Side-chain changes in a nanobody directed at Rhizobium NifU

The nanobody covered a largely helical surface near the N-terminus of its target, the nitrogen fixation protein NifU from an unclassified Rhizobium, together with neighbouring loops. All structures and outcomes described here were computed, and no affinity was measured.

Target sequence: MDDIYNSRILEFAGNIPRSGRLDPADAEASAHSKLCGSKVKVTIRMADGHITDFAHDVKACALGQASSSIMARNIVGASAEEIRVAREAMLDMLKADGEGPGGRFADMRILRPVKDYKARHASTMLTFDAVVDAIGQVEAQQSHPQPDAARPDTAHV

Starting nanobody: QVQLVESGGSLVQPGGSLRLSCAASGRTSGIDIMGWFRQAPGKEREFVAAIIWSSGPANYADSAKGRFTLSRDNTKNTVYLQMNSLKPDDTAVYYCAAVALVEEDDEETLELYWGQGTQVTVSS

Here is the predicted structure of the unmutated complex.
């Protein structure tokens, strides 16, 4: 193992903010790596398409801890679209030599060296997968309004 | 497994200096990063400094820059935190931490290890 890792991995993994669980939460989701048993569980609150509160329970290797720490530091105030774009930019960075997430999620770029270690990609993605899942749950609830509600979308699959 | 043992914590006067040591033992060949965190009473743990084991560049929190120096001794698997110009706000338990590659049943993974901490008190 060479000088490919950034020392800020220790900085982020060693101080993970927002540990815990929201009660009440608008949605709860988990992501899991069966290989090392890593698990990230998130709870979110959303309003108007933006994250208003976030908490998580992180049981992961150092790379998953660093990724979750960066997510937690930056996610409040982010729109659903910002988070989805960041997830795709993260995948592009790891799989296709992309530049990586920008804006509020730019610190994720410290994980760029992981691109050369395909077995470790999943660990860095757990927090993104869990958050996107949770956002999707909230959006699905908003797509199934009560019959009396004035909603533009009633699609259900 | 990696074990980390801190030493050197003490009571010092404001403006004084102190050197902390953290010795690693066990499967030390997998250590990639070592560093220090601290936790003051009633506060959250905060990052102080970290060093990449192989190359040696160190990264410092803003509160440590210019006053603290992180160095290593590869022959002893030890990192040192030299703390100068100490202030009462530096009072905390100082924890050594390491990111190390460990072998699991079917794959290697990077794990975070902690020492038990050493108390630094800056007071007149």
């Amino acid at each position: 193992m060479d000088d490919i890792y950034n020392s800020r991995i220790l900085e982020f993994a060693g101080n993970i903010p927002r540990s815990g669980r929201l009660d009440p939460a608008d949605a709860e989701a988990s992501a899991h790596s069966k290989l090392c048993g890593s698990k990230v569980k998130v709870t979110i609150r959303m309003a108007d398409g933006h994250i208003t509160d976030f908490a998580h329970d992180v049981k992961a290797c150092a790379l998953g801890q660093a990724s979750s720490s960066i997510m937690a530091r930056n996610i409040v105030g982010a729109s659903a679209e910002e988070i989805r774009v960041a997830r795709e930019a993260m995948l592009d960075m790891l799989k296709a030599d992309g530049e990586g997430p920008g804006g509020r999620f730019a610190d994720m770029r410290i994980l760029r060296p992981v691109k050369d270690y395909k077995a470790r990609h999943a660990s860095t993605m757990l927090t993104f997968d869990a958050v996107v899942d949770a956002i999707g749950q909230v959006e699905a609830q908003q797509s199934h309004p009560q019959p009396d509600a004035a909603r533009p979308d009633t699609a259900h699959v | 497994q990696v074990q980390l043992v801190e030493s050197g914590g003490s009571l010092v006067q404001p403006g004084g200096s102190l050197r902390l040591s953290c010795a690693a033992s066990g499967r030390t060949s997998g250590i990639d990063i070592m560093g220090w965190f601290r936790q003051a009473p009633g506060k959250e743990r905060e990052f102080v400094a970290a060093i990449i084991w192989s190359s040696g560049p160190a990264n410092y929190a803003d509160s440590a820059k210019g006053r603290f120096t992180l160095s290593r001794d590869n022959t002893k698997n030890t990192v040192y935190l030299q703390m100068n110009s100490l202030k009462p706000d530096d009072t905390a338990v100082y924890y050594c931490a390491a990111v190390a590659l460990v072998e699991e049943d079917d794959e290697e993974t990077l794990e975070l290890y902690w020492g038990q901490g050493t108390q630094v008190t800056v007071s007149s």

Numbering is sequential along each chain rather than by an antibody scheme. Every change was made in the nanobody, on the running best, which was initially the starting design.

Gly35→Ser + Glu107→Lys ranked far worse than the running best. Gly35 in CDR1 had lain just within reach of target Leu10, and Glu107 in CDR3 had grazed target Leu35 and Ala119. The candidate could not be placed reliably on the target, so the added side chain and the charge reversal could not be assessed separately.

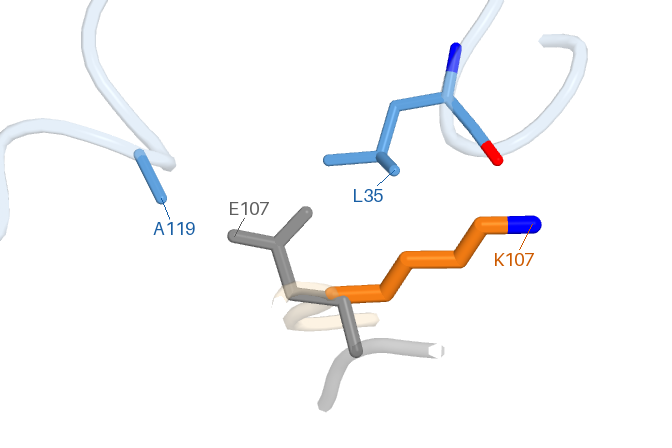
Glu107→Lys laid onto the earlier pose near target Leu35 and Ala119, with the old side chain gray, the new one orange and target residues blue. Only one of the repeated predictions is pictured each time, with dashes for its possible hydrogen bonds; the text goes by what most predictions agree on, which may be fewer bonds.

Leu112→Phe, in CDR3, underperformed in silico. Leucine had packed against target Ala13, whereas the ring also reached Leu10 and Gly14. Meanwhile, nanobody Arg45 lost its hydrogen bond to the target Gly14 backbone, and nanobody Ala97 left Leu10. The larger residue appeared to gain contact at its neighbours' expense.

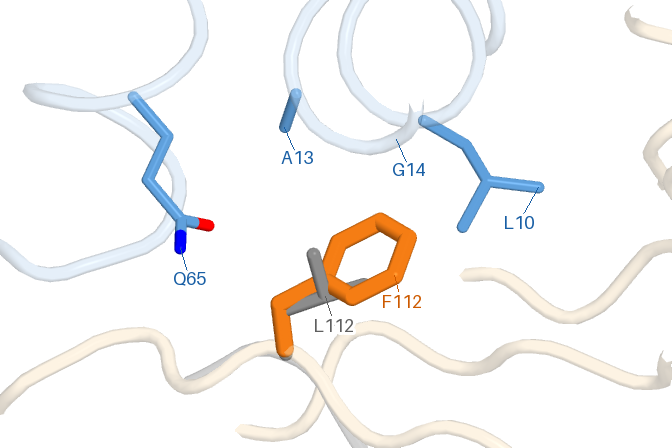
Leu112→Phe with target Leu10, Ala13, Gly14 and Gln65.

Ser55→Arg + Leu110→Gln ranked about level with the running best. Position 55 in CDR2 remained peripheral, brushing target Asp2 and Tyr5 instead of Asp3. In CDR3, Gln110 gave up leucine's packing on target Tyr5 but kept both the Leu63 contact and the backbone-to-backbone hydrogen bond with Ala62. New packing of nanobody Ile33 on target Ile9, and of Ile52 on target Tyr5, may have compensated.

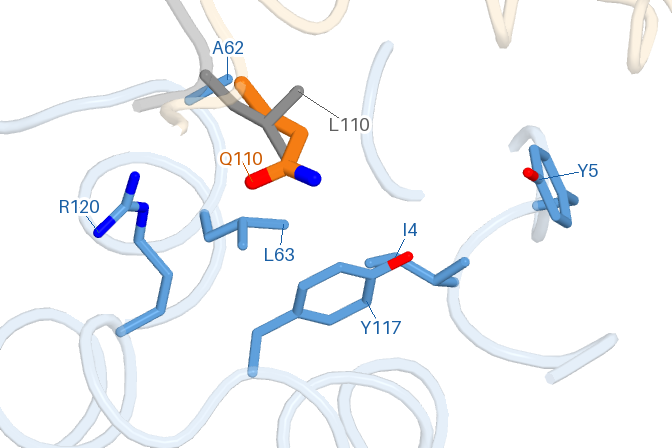
Leu110→Gln with target Ile4, Tyr5, Ala62, Leu63, Tyr117 and Arg120.

Ser54→Tyr + Thr109→Lys was predicted to diminish binding. Serine in CDR2 had skimmed target Asp2 and Asp3, and tyrosine only skimmed Asp3. In CDR3, Lys109 packed against target Cys36, replacing threonine's faint contact with Cys61. These contacts did not explain the decline.

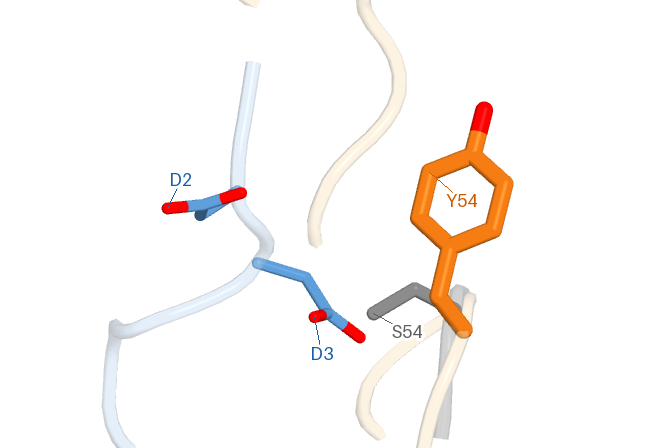
Ser54→Tyr with target Asp2 and Asp3.

Glu108→Gly + Thr109→Val outperformed the running best in silico and replaced it. Glu108 had made only marginal contact with target Arg120, whereas the Gly108 backbone formed a hydrogen bond to it. Valine, like threonine, lightly touched target Cys61. Glycine's flexibility may have let CDR3 turn toward the arginine, although neither change was tested alone.

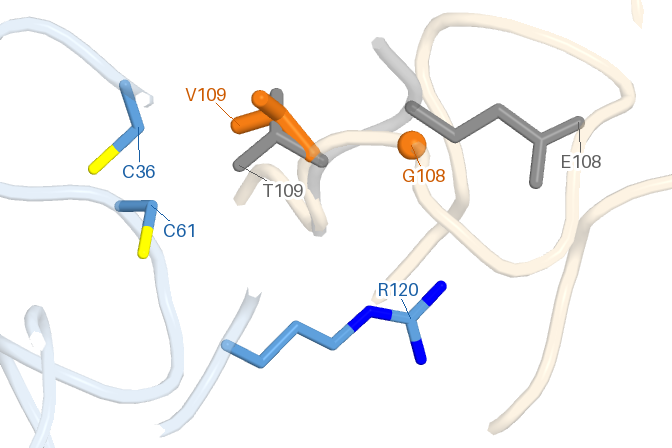
Glu108→Gly + Thr109→Val with target Cys36, Cys61 and Arg120.

With Glu107→Val + Leu112→Thr, predicted binding fell sharply. Glu107, which now rested on target Ala119, gave way to a valine against target Leu35. Thr112 exchanged leucine's packing on target Ala13 for a hydrogen bond to Gln65. That bond may have been poor compensation for nonpolar cover of the helix, but either change could have contributed.

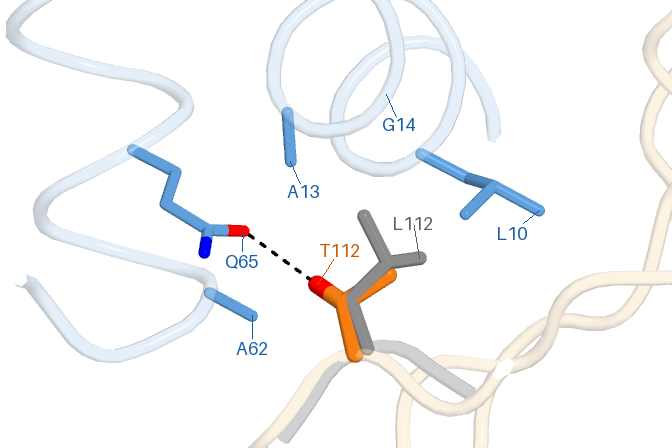
Leu112→Thr with target Leu10, Ala13, Gly14, Ala62 and Gln65.

Ala50→Gln + Asp105→Trp ranked much worse. In CDR2, Gln50 retained alanine's packing on target Leu10 and added hydrogen bonding to the backbone at Ser7 and Glu11. In CDR3, Trp105 lay against target Cys36, whereas aspartate had grazed Arg120. Nanobody Val109 and Leu110 gained packing on target Cys61 and Arg120, respectively, but Ile33 lost target Ser7. Crowding beside the helix was one possible cause of the decline.

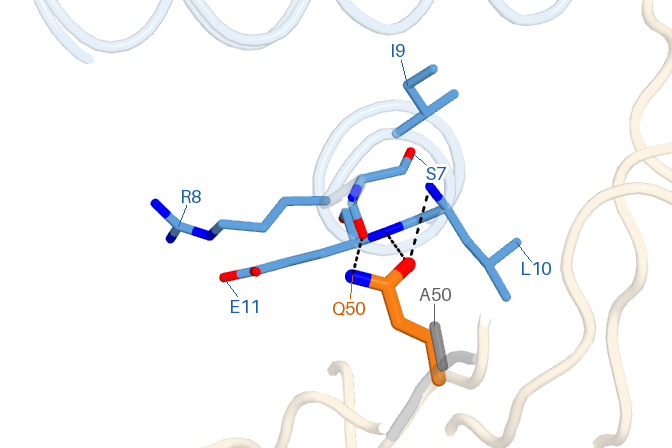
Ala50→Gln with target Ser7, Arg8, Ile9, Leu10 and Glu11.

Val99→Gln + Leu110→Phe, both in CDR3, underperformed severely in silico. Val99 had bridged target Leu10 and Ala62, while Leu110 had packed on Tyr5 and Leu63 and paired with the Ala62 backbone. No dependable binding geometry emerged. A polar amide and a bulky ring may each have fitted this nonpolar patch poorly.

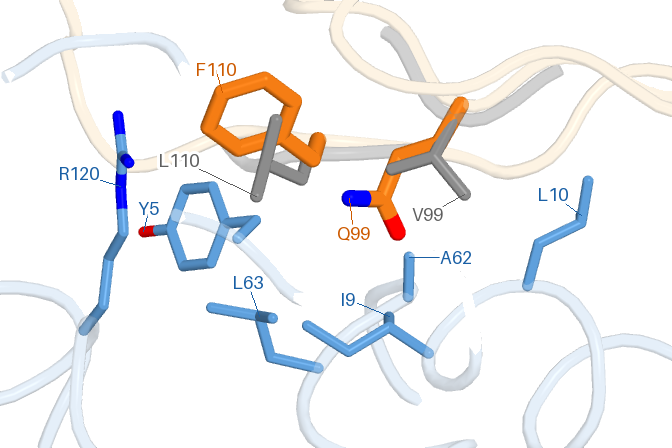
Val99→Gln + Leu110→Phe laid onto the earlier pose, with target Tyr5, Ile9, Leu10, Ala62, Leu63 and Arg120.

Gly35→Leu was predicted to diminish binding greatly. Leucine packed on target Leu10, which glycine had scarcely reached, but the nanobody shifted. Its Ile33 lost target Ser7 and Leu10, and its Phe37 lost Glu11. In the new position, framework Glu44 formed a salt bridge with target Arg73 and framework Phe47 met Ser7. This single change suggested that the space left by glycine was needed to seat the target helix.

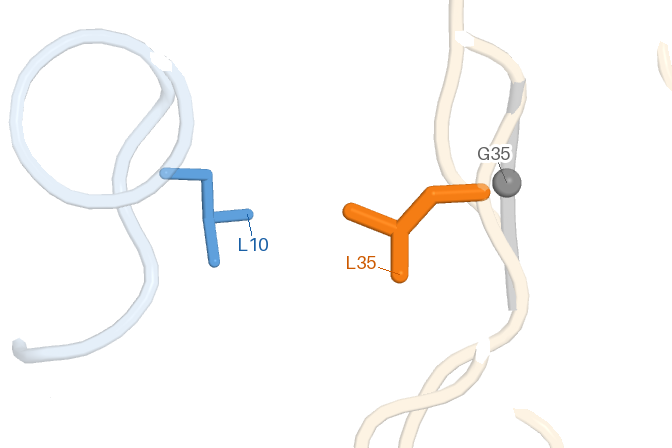
Gly35→Leu with target Leu10, the old binder laid onto the new pose.

Gly35→Tyr + Ile52→Leu ranked far below the running best. Tyr35 pressed on target Leu10, while Leu52 in CDR2 only brushed Asp2, abandoning isoleucine's contacts with Asp3, Asn6 and Ser7. The nanobody again moved, gaining the salt bridge to target Arg73 but losing Ile33's packing on Ser7 and Leu10 and Arg45's bond to Gly14. The resemblance to the previous candidate pointed to bulk at position 35.

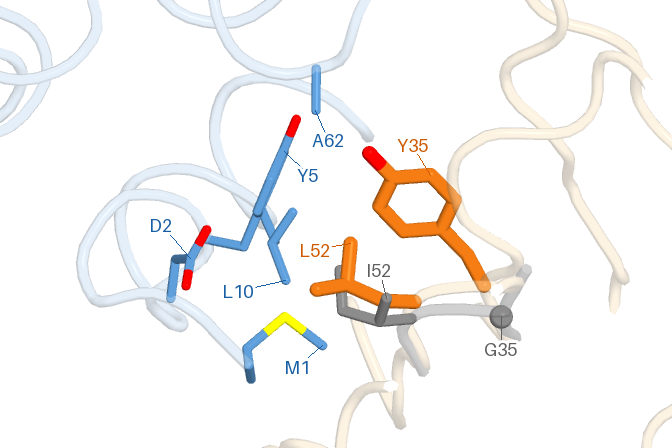
Gly35→Tyr + Ile52→Leu with target Met1, Asp2, Tyr5, Leu10 and Ala62, the old binder laid onto the new pose.

Gly35→Val + Ala50→Ser underperformed by a wide margin in silico. Valine packed on target Leu10, while Ser50 lost alanine's hold on that residue and found no steady partner. The pose shifted, moving nanobody Ile33 from target Ser7 and Leu10 to Tyr5 and pulling Phe37 off target Gly14. Even valine seemed too large at position 35, although the serine may have added to the loss.

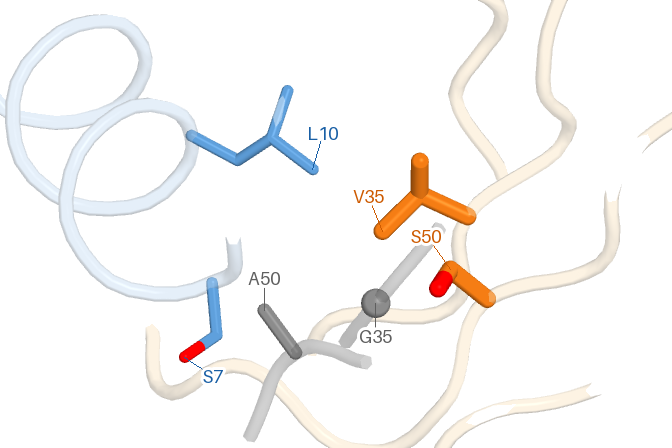
Gly35→Val + Ala50→Ser with target Ser7 and Leu10.

Asn59→Pro + Glu111→Lys was predicted to weaken binding substantially. Asn59 in CDR2 had hydrogen-bonded to target Glu11, and proline, which has no donor, packed on Ser7 instead. In CDR3, Glu111 had lightly touched target Cys61 and Ala62, and lysine grazed only Ala62. The bond from nanobody Gly108 to target Arg120 also disappeared, so losses on both sides of the interface may have mattered.

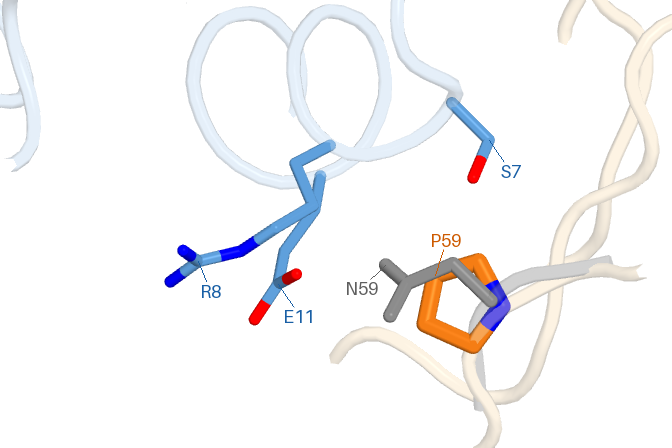
Asn59→Pro with target Ser7, Arg8 and Glu11.

Ile52→Leu + Asn59→Arg left predicted binding essentially unchanged. Leu52 kept target Asp3 and Ser7 but lost Asn6. Arg59 replaced the hydrogen bond to target Glu11 with a salt bridge, yet also packed against the positively charged target Arg8. Attraction and repulsion may have offset each other, and the running best was retained.

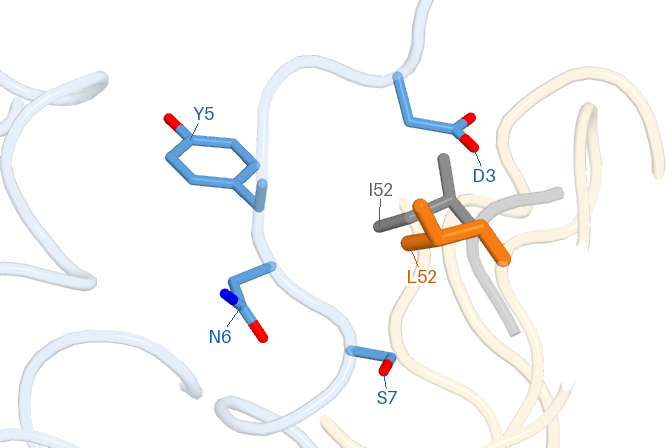
Ile52→Leu with target Asp3, Tyr5, Asn6 and Ser7.

Ile33→Lys, in CDR1, ranked far worse. Isoleucine had packed on target Ser7, Ile9 and Leu10, whereas lysine hydrogen-bonded to the Tyr5 backbone. The nanobody shifted, bringing its Asp32 near the like charge of target Asp2 and detaching its Phe37 and Arg45 from Gly14. Its Glu44 again paired with target Arg73, a bridge that had accompanied only poorly ranked poses. Nonpolar packing at position 33 therefore appeared to hold the helix in place.

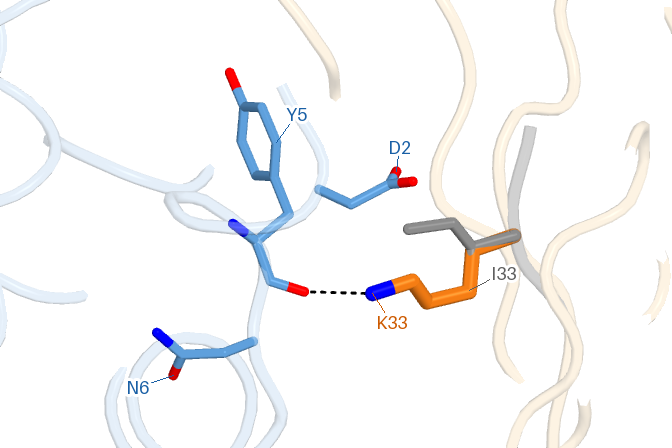
Ile33→Lys with target Asp2, Tyr5 and Asn6, the old binder laid onto the new pose.

Glu107→Tyr underperformed in silico. The ring packed on target Leu35 rather than Ala119, as valine had done earlier. Losing the Ala119 contact, or a negative charge near target Arg120, could have been responsible, although no salt bridge from Glu107 had been seen.

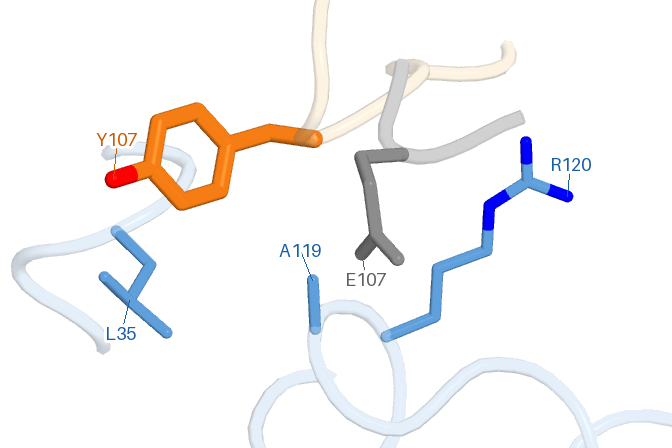
Glu107→Tyr with target Leu35, Ala119 and Arg120.

Asp32→Gln, in CDR1, was predicted to boost binding and became the running best. Both side chains only grazed target Tyr5, while nanobody Glu111 gained packing on target Cys61. The local contacts did not account for the gain, though removing a negative charge near the target's acidic N-terminus may have helped.

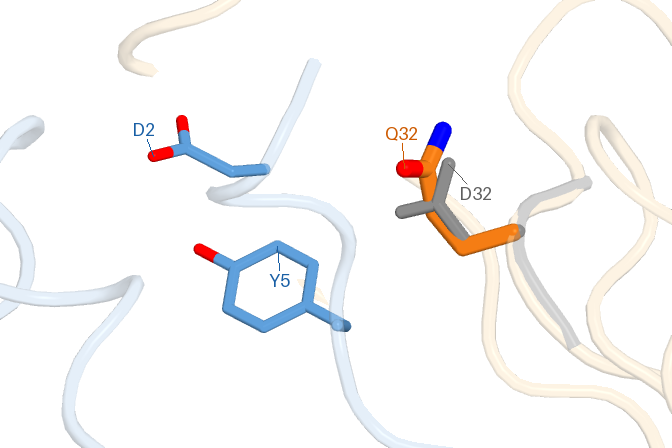
Asp32→Gln with target Asp2 and Tyr5.

The best design overall carried Asp32→Gln + Glu108→Gly + Thr109→Val. It ranked better than the starting nanobody, and its interface was predicted with confidence.

Final nanobody: QVQLVESGGSLVQPGGSLRLSCAASGRTSGIQIMGWFRQAPGKEREFVAAIIWSSGPANYADSAKGRFTLSRDNTKNTVYLQMNSLKPDDTAVYYCAAVALVEEDDEGVLELYWGQGTQVTVSS

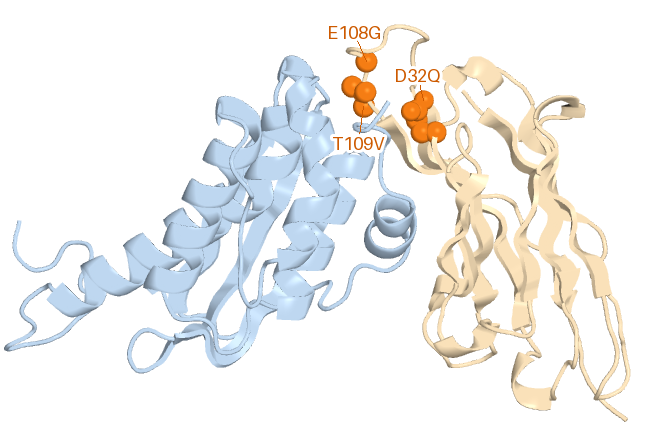
The whole final complex, with the target pale blue, the binder pale orange and side chains that differ from the start shown as orange spheres.

The predictions favored a close, mostly nonpolar fit around the target helix bearing Leu10. Nanobody Ile33, Phe37, Ala50, Ala97 and Val99 surrounded that leucine, with Gly35 leaving it room and Leu112 covering target Ala13. Framework Phe47 and Trp114 packed on target Glu11 and Gly14, and Arg45 hydrogen-bonded to Gly14 and Asn15. Position 52 accommodated either isoleucine or leucine. Position 59 appeared to suit a hydrogen-bond donor, and in the final design its asparagine bonded to target Ser7.

In CDR3, the predictions favored backbone hydrogen bonds, from position 110 to target Ala62 and from Asp106 and Gly108 to target Arg120, along with Val109 and Glu111 against target Cys61. They also favored keeping glutamate at 107 and placing neutral glutamine at 32. They argued against a side chain at 35, lysine at 33 and an aromatic ring at 107 or 112, and against accepting new contacts that displaced the packing around target Leu10.